Side-chain changes in a minibinder against a bacterial anti-sigma factor antagonist

A serine, set where a loop runs into a helix, offered both its hydroxyl and its backbone for hydrogen bonding beside a largely hydrophobic patch on the target, a bacterial anti-sigma factor antagonist. The starting design against this site was a 92-residue minibinder. The structures and binding effects described here may be plausible, but all were computed and none was measured.

Target sequence: MAIKTTTLQSGKIGVIEVKGSLVGGEETDELRSAVADFVEQGNKKLIIDLAKVTYLNSTAIGVLVQAHTTYSKNKGHVKLCGINKSINNIFVITKLTMVFDVAETREDAIKTFEDGK

Starting binder sequence: NYWRRVKGRVVSNIAKIMDWGIYIKLNGPDEEYYKLIKETIDKLEKEVKKIKKKRLRRRMLFFVKKMRENYKENSEEFMKYLLKALVLILSN

Two binder helices formed the starting interface. On helix 1, A15 and D19 hydrogen-bonded to that serine, target S58, while M18, I22, K25 and L26 lay along target S58, I61, T94 and I93. On helix 4, E76 formed a salt bridge with target K95, and M79 and L83 covered the target stretch from I93 to L96. Farther along, binder V87 and L90 met the target helix around V65, and the backbone of binder S91 hydrogen-bonded to target K73. Each variant was made from the best design so far, called the template, and compared with it.

Variant 1. M18F, in binder helix 1, came out far behind in the prediction. The methionine had fitted against target S58, I61 and T94, whereas the phenylalanine variant could not be placed reliably on the target. A flexible, unbranched chain probably suited this space better than a rigid ring. The starting design remained the template.

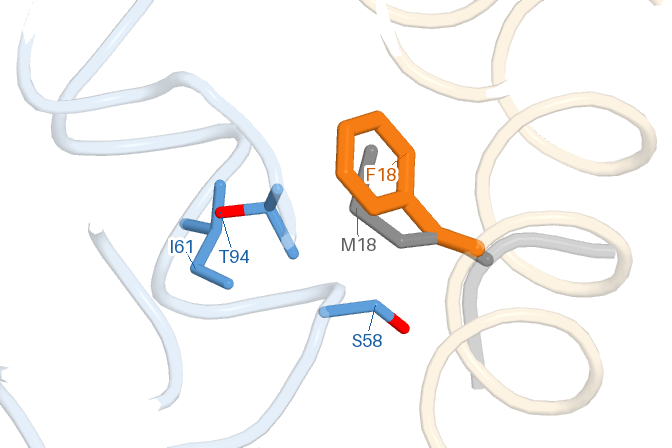
Binder change M18F beside target S58, I61 and T94, with the old side chain in gray, the new one in orange and target residues in blue. These views use one predicted model apiece and draw its polar contacts as dashes; the text goes by what most predictions agree on, which may be fewer bonds.

Variant 2. D19L with I22S, both in helix 1, was far inferior by the score. D19 had hydrogen-bonded to the side chain and backbone of target S58, and I22 had rested against target T94. No dependable binding mode remained. Leucine cannot make the aspartate's hydrogen bonds, and serine offers little nonpolar surface, so either change could have been responsible.

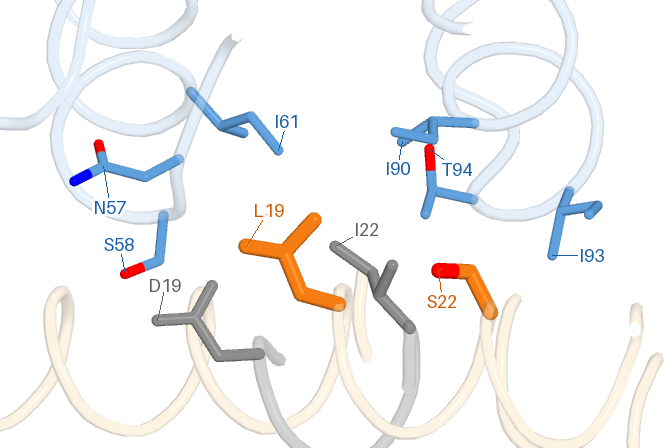
Binder changes D19L and I22S with target N57, S58, I61, I90, I93 and T94.

Variant 3. S75M, in helix 4, fell far behind the template in the prediction. The serine had made no consistent contact with the target, yet with methionine the arrangement of the complex became uncertain. The contacts did not explain this result.

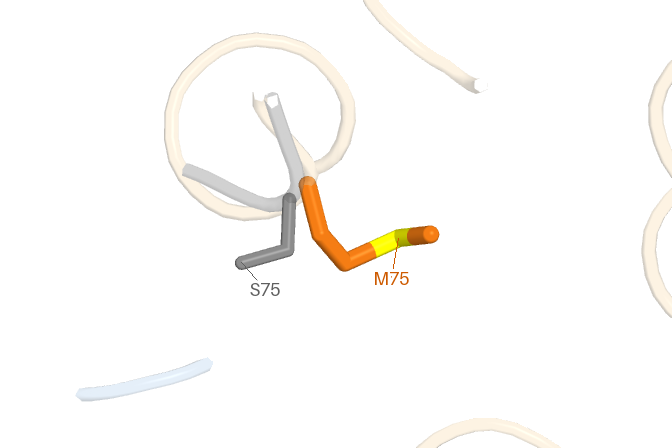
Binder change S75M, with no target residue near enough to be drawn.

Variant 4. With L83F, in helix 4, the design was greatly inferior by the score. The leucine had nestled against target K95 and L96, and the variant found no convincing position. Since phenylalanine is also hydrophobic, the likely difficulty was its size or flat shape.

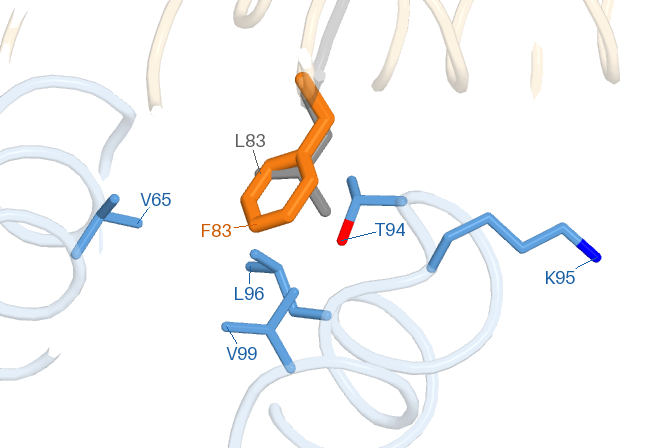
Binder change L83F among target V65, T94, K95, L96 and V99.

Variant 5. A15F in helix 1, together with M79F in helix 4, finished far behind in the prediction. A15 had bonded to target S58 through its backbone, and M79 had lain across target I93, T94 and K95. With both rings present, the binder's placement was unresolved. Crowding was a possible cause, but it could not be assigned to either position.

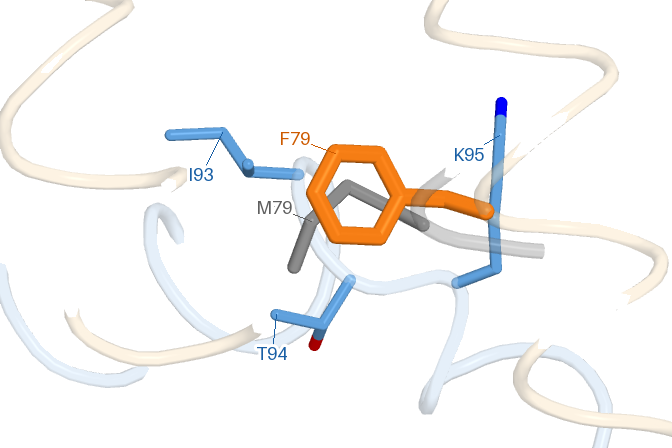
Binder change M79F next to target I93, T94 and K95.

Variant 6. The pair I22H and L83K proved far inferior by the score. In the template, I22 had touched target T94 from helix 1, and L83 had touched target K95 and L96 from helix 4. The variant gave no trustworthy complex. Both changes put polar groups where aliphatic side chains had packed, and the new lysine may also have been repelled by target K95.

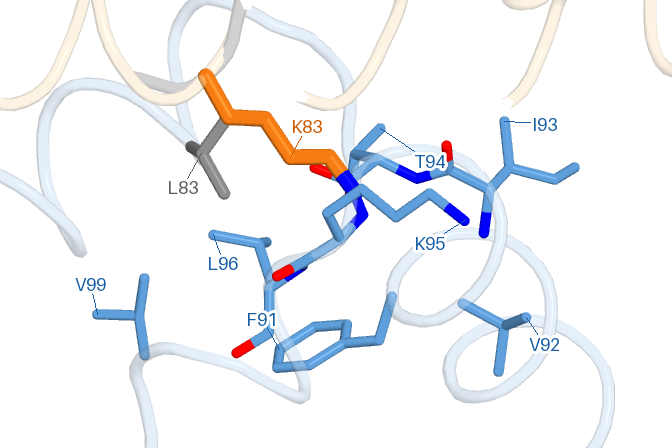
Binder change L83K, overlaid on the template's pose, with target residues including T94, K95, L96 and V99.

Variant 7. A15T, in helix 1, came out far behind in the prediction. Threonine kept the backbone hydrogen bond to target S58 and added packing against it, while binder L83 reached target V99. However, binder V87 lost target V65, and binder L90 lost target G62. Threonine branches close to the backbone and is a poor helix former, so it may have disturbed the seating of the helices at a cost greater than the local gain.

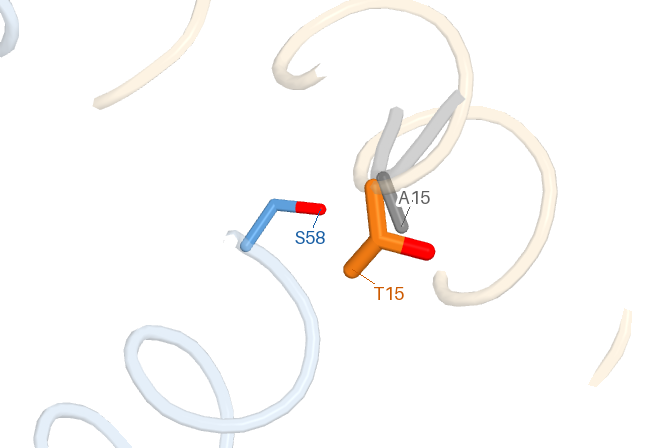
Binder change A15T beside target S58.

Variant 8. L26M, in helix 1, was about level with the template by the score. Methionine lay against target I93 as leucine had, and binder L83 again picked up target V99. Either nonpolar side chain seemed able to cover the isoleucine. The change was not carried forward.

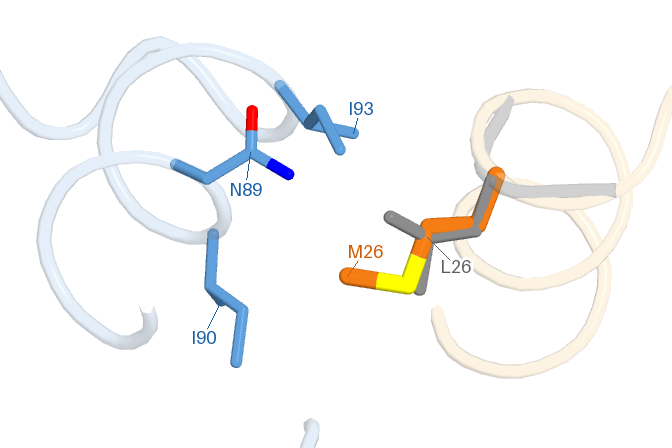
Binder change L26M with target N89, I90 and I93.

Variant 9. L86K, in helix 4, left the prediction essentially unchanged. The leucine had only grazed target I61, G62 and V65. Lysine packed against I61 and hydrogen-bonded to the backbone of target S58, and binder S91 gained contact with target T69. The cost of drawing a charged group out of water may have offset these additions. The template kept L86.

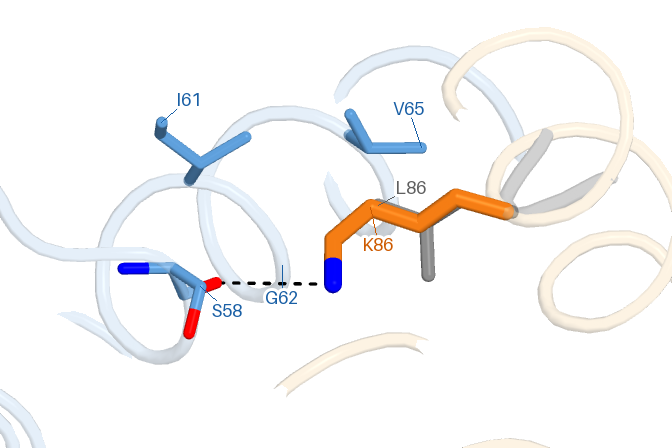
Binder change L86K near target S58, I61, G62 and V65.

Variant 10. D19P combined with I22V was far inferior by the score. Where these helix 1 positions had hydrogen-bonded to target S58 and packed against target T94, no contacts could now be assigned with confidence. Proline lacks the carboxylate and tends to break helices, and valine has a shorter reach than isoleucine, but their effects were not separated.

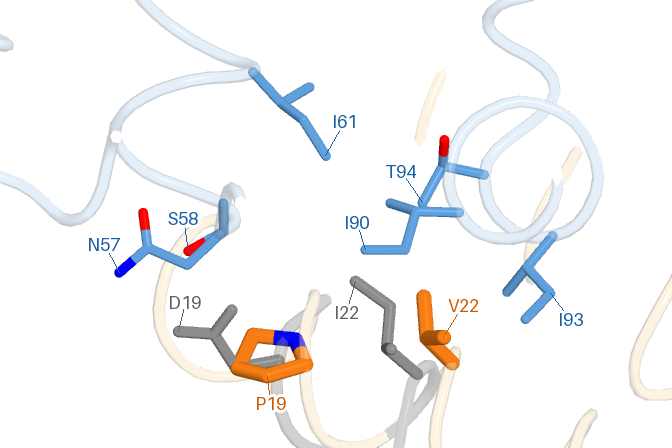
Binder changes D19P and I22V, overlaid on the template's pose, with target N57, S58, I61, I90, I93 and T94.

Variant 11. D19S and L83Y together put the design far behind in the prediction. The template's bonds from D19 to target S58, and its packing of L83 against target K95 and L96, gave way to an ill-defined complex. Serine may have been too short to replace aspartate, and tyrosine may have met the same difficulty as phenylalanine in variant 4.

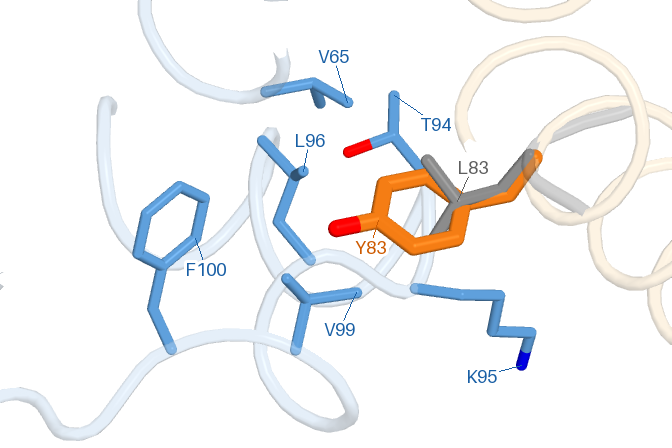
Binder change L83Y, overlaid on the template's pose, with target V65, T94, K95, L96, V99 and F100.

Variant 12. A15D, in helix 1, was much inferior to the template by the score. Alanine had sat close enough to target S58 for a backbone hydrogen bond, and the aspartate variant had no reliable fit. A negative charge was probably hard to accommodate so near the target, especially one helical turn from binder D19.

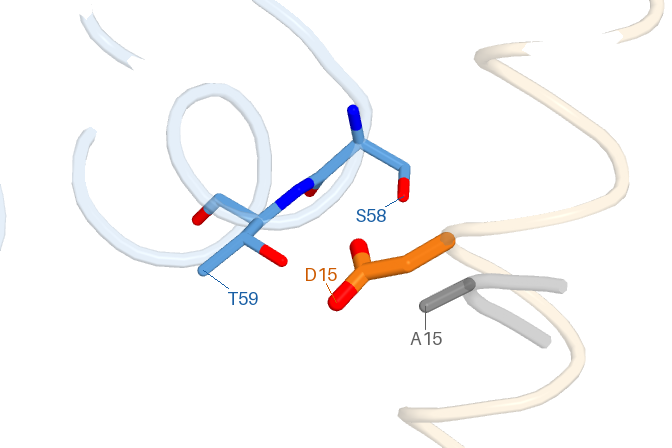
Binder change A15D, overlaid on the template's pose, with target S58 and T59.

Variant 13. D19K with L26H, both in helix 1, landed far behind in the prediction. The original residues had engaged target S58 and I93, respectively, and the variant's position on the target was uncertain. Lysine cannot accept hydrogen bonds as aspartate does, and histidine is a more polar partner for isoleucine. Every replacement of D19 had come with a second change, so its importance remained an inference.

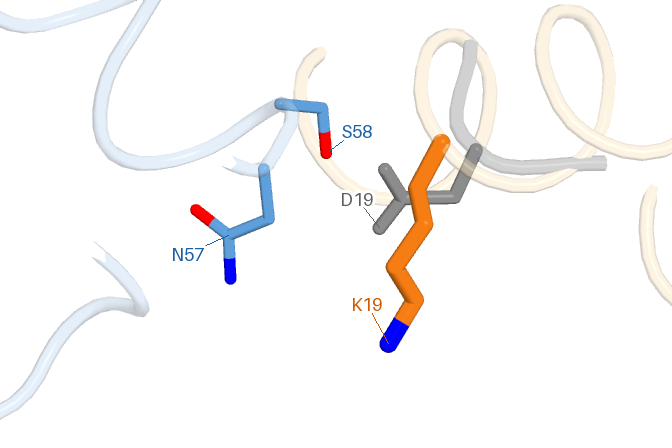
Binder change D19K beside target N57 and S58.

Variant 14. A15L in helix 1, together with Y34L in helix 2, came out far ahead in the prediction. L15 kept the backbone hydrogen bond to target S58 and also packed against it, and binder L83 gained target V99. Position 34 had no consistent target contact before or after. Similar gains in contact had accompanied A15T, so they were not a sufficient explanation, although this time binder V87 stayed on target V65. Leucine at 15 may have added nonpolar surface while favoring the helix, and Y34L may have acted within the binder's fold. Neither could be credited alone, and both entered the new template.

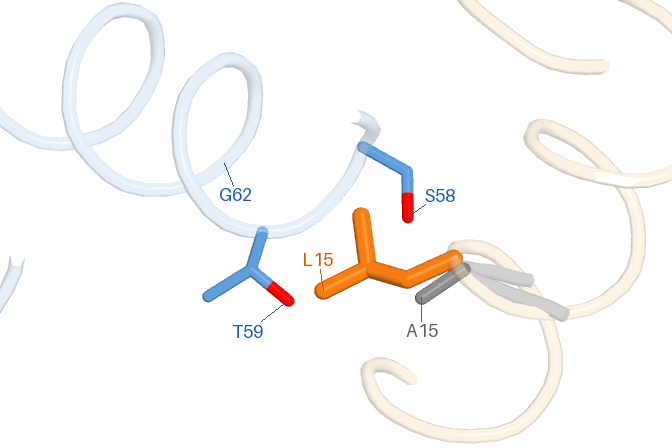
Binder change A15L with target S58, T59 and G62.

Variant 15. I22F in helix 1 with L90Y in helix 4 was far inferior to the new template by the score. F22 kept target T94 and spread to S58, I61 and I90. L90 had packed against target V65 and Q66, with a backbone hydrogen bond to T69; Y90 lacked that bond but touched G62, V65, Q66 and T69. Meanwhile, binder M18 lost target T94, and binder L26 and M79 both lost target I93. The rings appeared to make their contacts at their neighbors' expense, perhaps by propping the binder away from I93. Neither was kept.

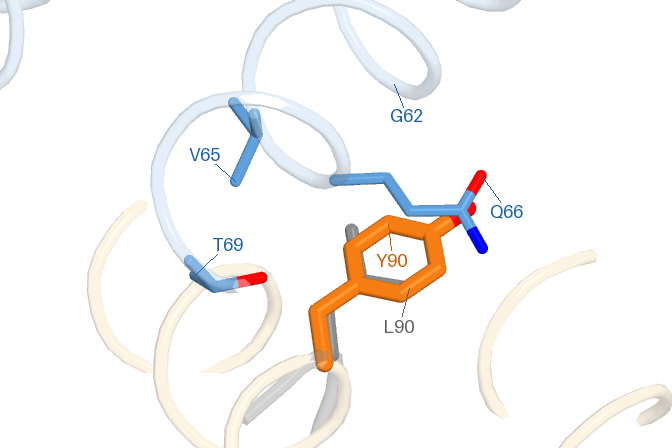
Binder change L90Y against target G62, V65, Q66 and T69.

Variant 16. L15S, in helix 1, came out behind in the prediction. Serine preserved the backbone hydrogen bond to target S58 but gave up the side-chain packing, and binder L86 lost the contact with target V65 that it had in this template. This supported a contribution from the leucine side chain, although it left the role of Y34L open. L15 was retained.

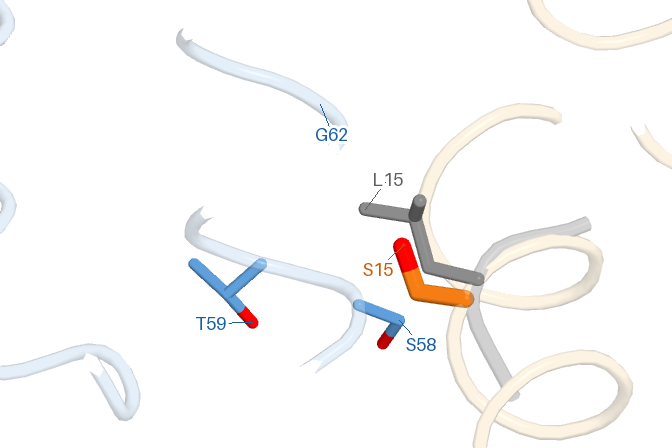
Binder change L15S with target S58, T59 and G62.

Variant 17. K25T, in helix 1, was superior by the score. Threonine rested against target I93 as lysine had, and the new contacts appeared on helix 4, where binder K80 met target M98 and binder S91 met target T69. A short, uncharged neighbor may have suited the hydrophobic I93 and let the binder settle more closely. The change was carried forward.

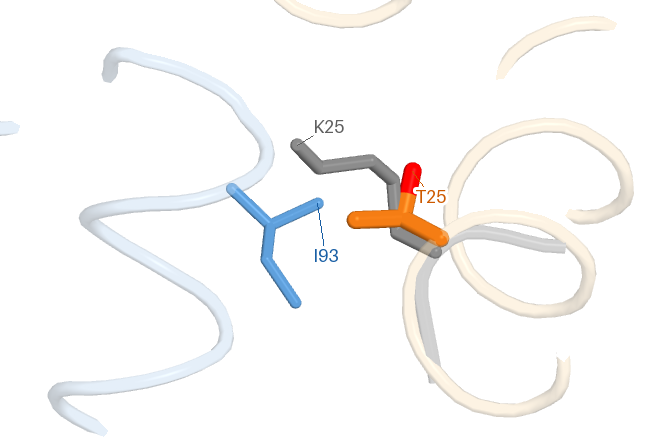
Binder change K25T beside target I93.

Variant 17 was the best design overall. It carried A15L, K25T and Y34L, came out far ahead of the starting design in the prediction, and had a confidently modelled interface.

Final binder sequence: NYWRRVKGRVVSNILKIMDWGIYITLNGPDEEYLKLIKETIDKLEKEVKKIKKKRLRRRMLFFVKKMRENYKENSEEFMKYLLKALVLILSN

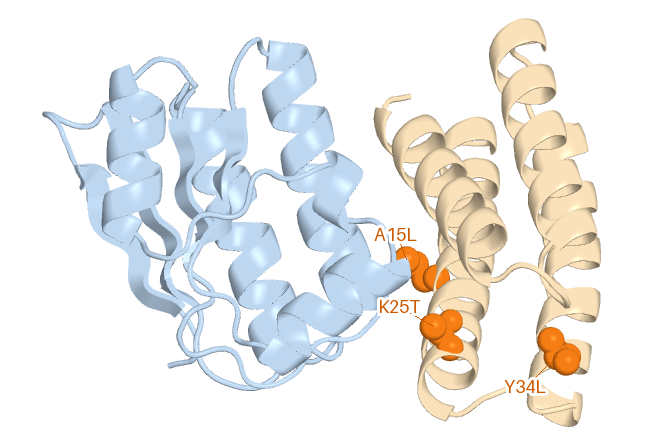
The whole final complex, with the target in pale blue, the binder in pale orange and the changed side chains L15, T25 and L34 as orange spheres.

Around target S58, the predictions favored a binder with leucine at 15, supplying packing alongside a backbone hydrogen bond, a flexible methionine at 18, and probably an aspartate at 19 to accept hydrogen bonds. Over the target stretch from I93 to V99, they favored mostly nonpolar side chains of moderate size: binder I22, T25, leucine or methionine at 26, M79 and L83. Binder E76 paired with target K95 and binder K80 lay against target M98, while binder L86, V87, L90 and S91 covered the target helix from V65 to T69.

The predictions disfavored phenylalanine at binder positions 18 and 83, threonine, aspartate or serine at 15, and methionine at 75. Rings at 15, 22, 26, 79 or 90, lysine or tyrosine at 83, and replacements of D19 also looked best avoided, though these were seen only in paired changes. Added contacts did not by themselves improve predicted binding, particularly when existing packing was lost elsewhere.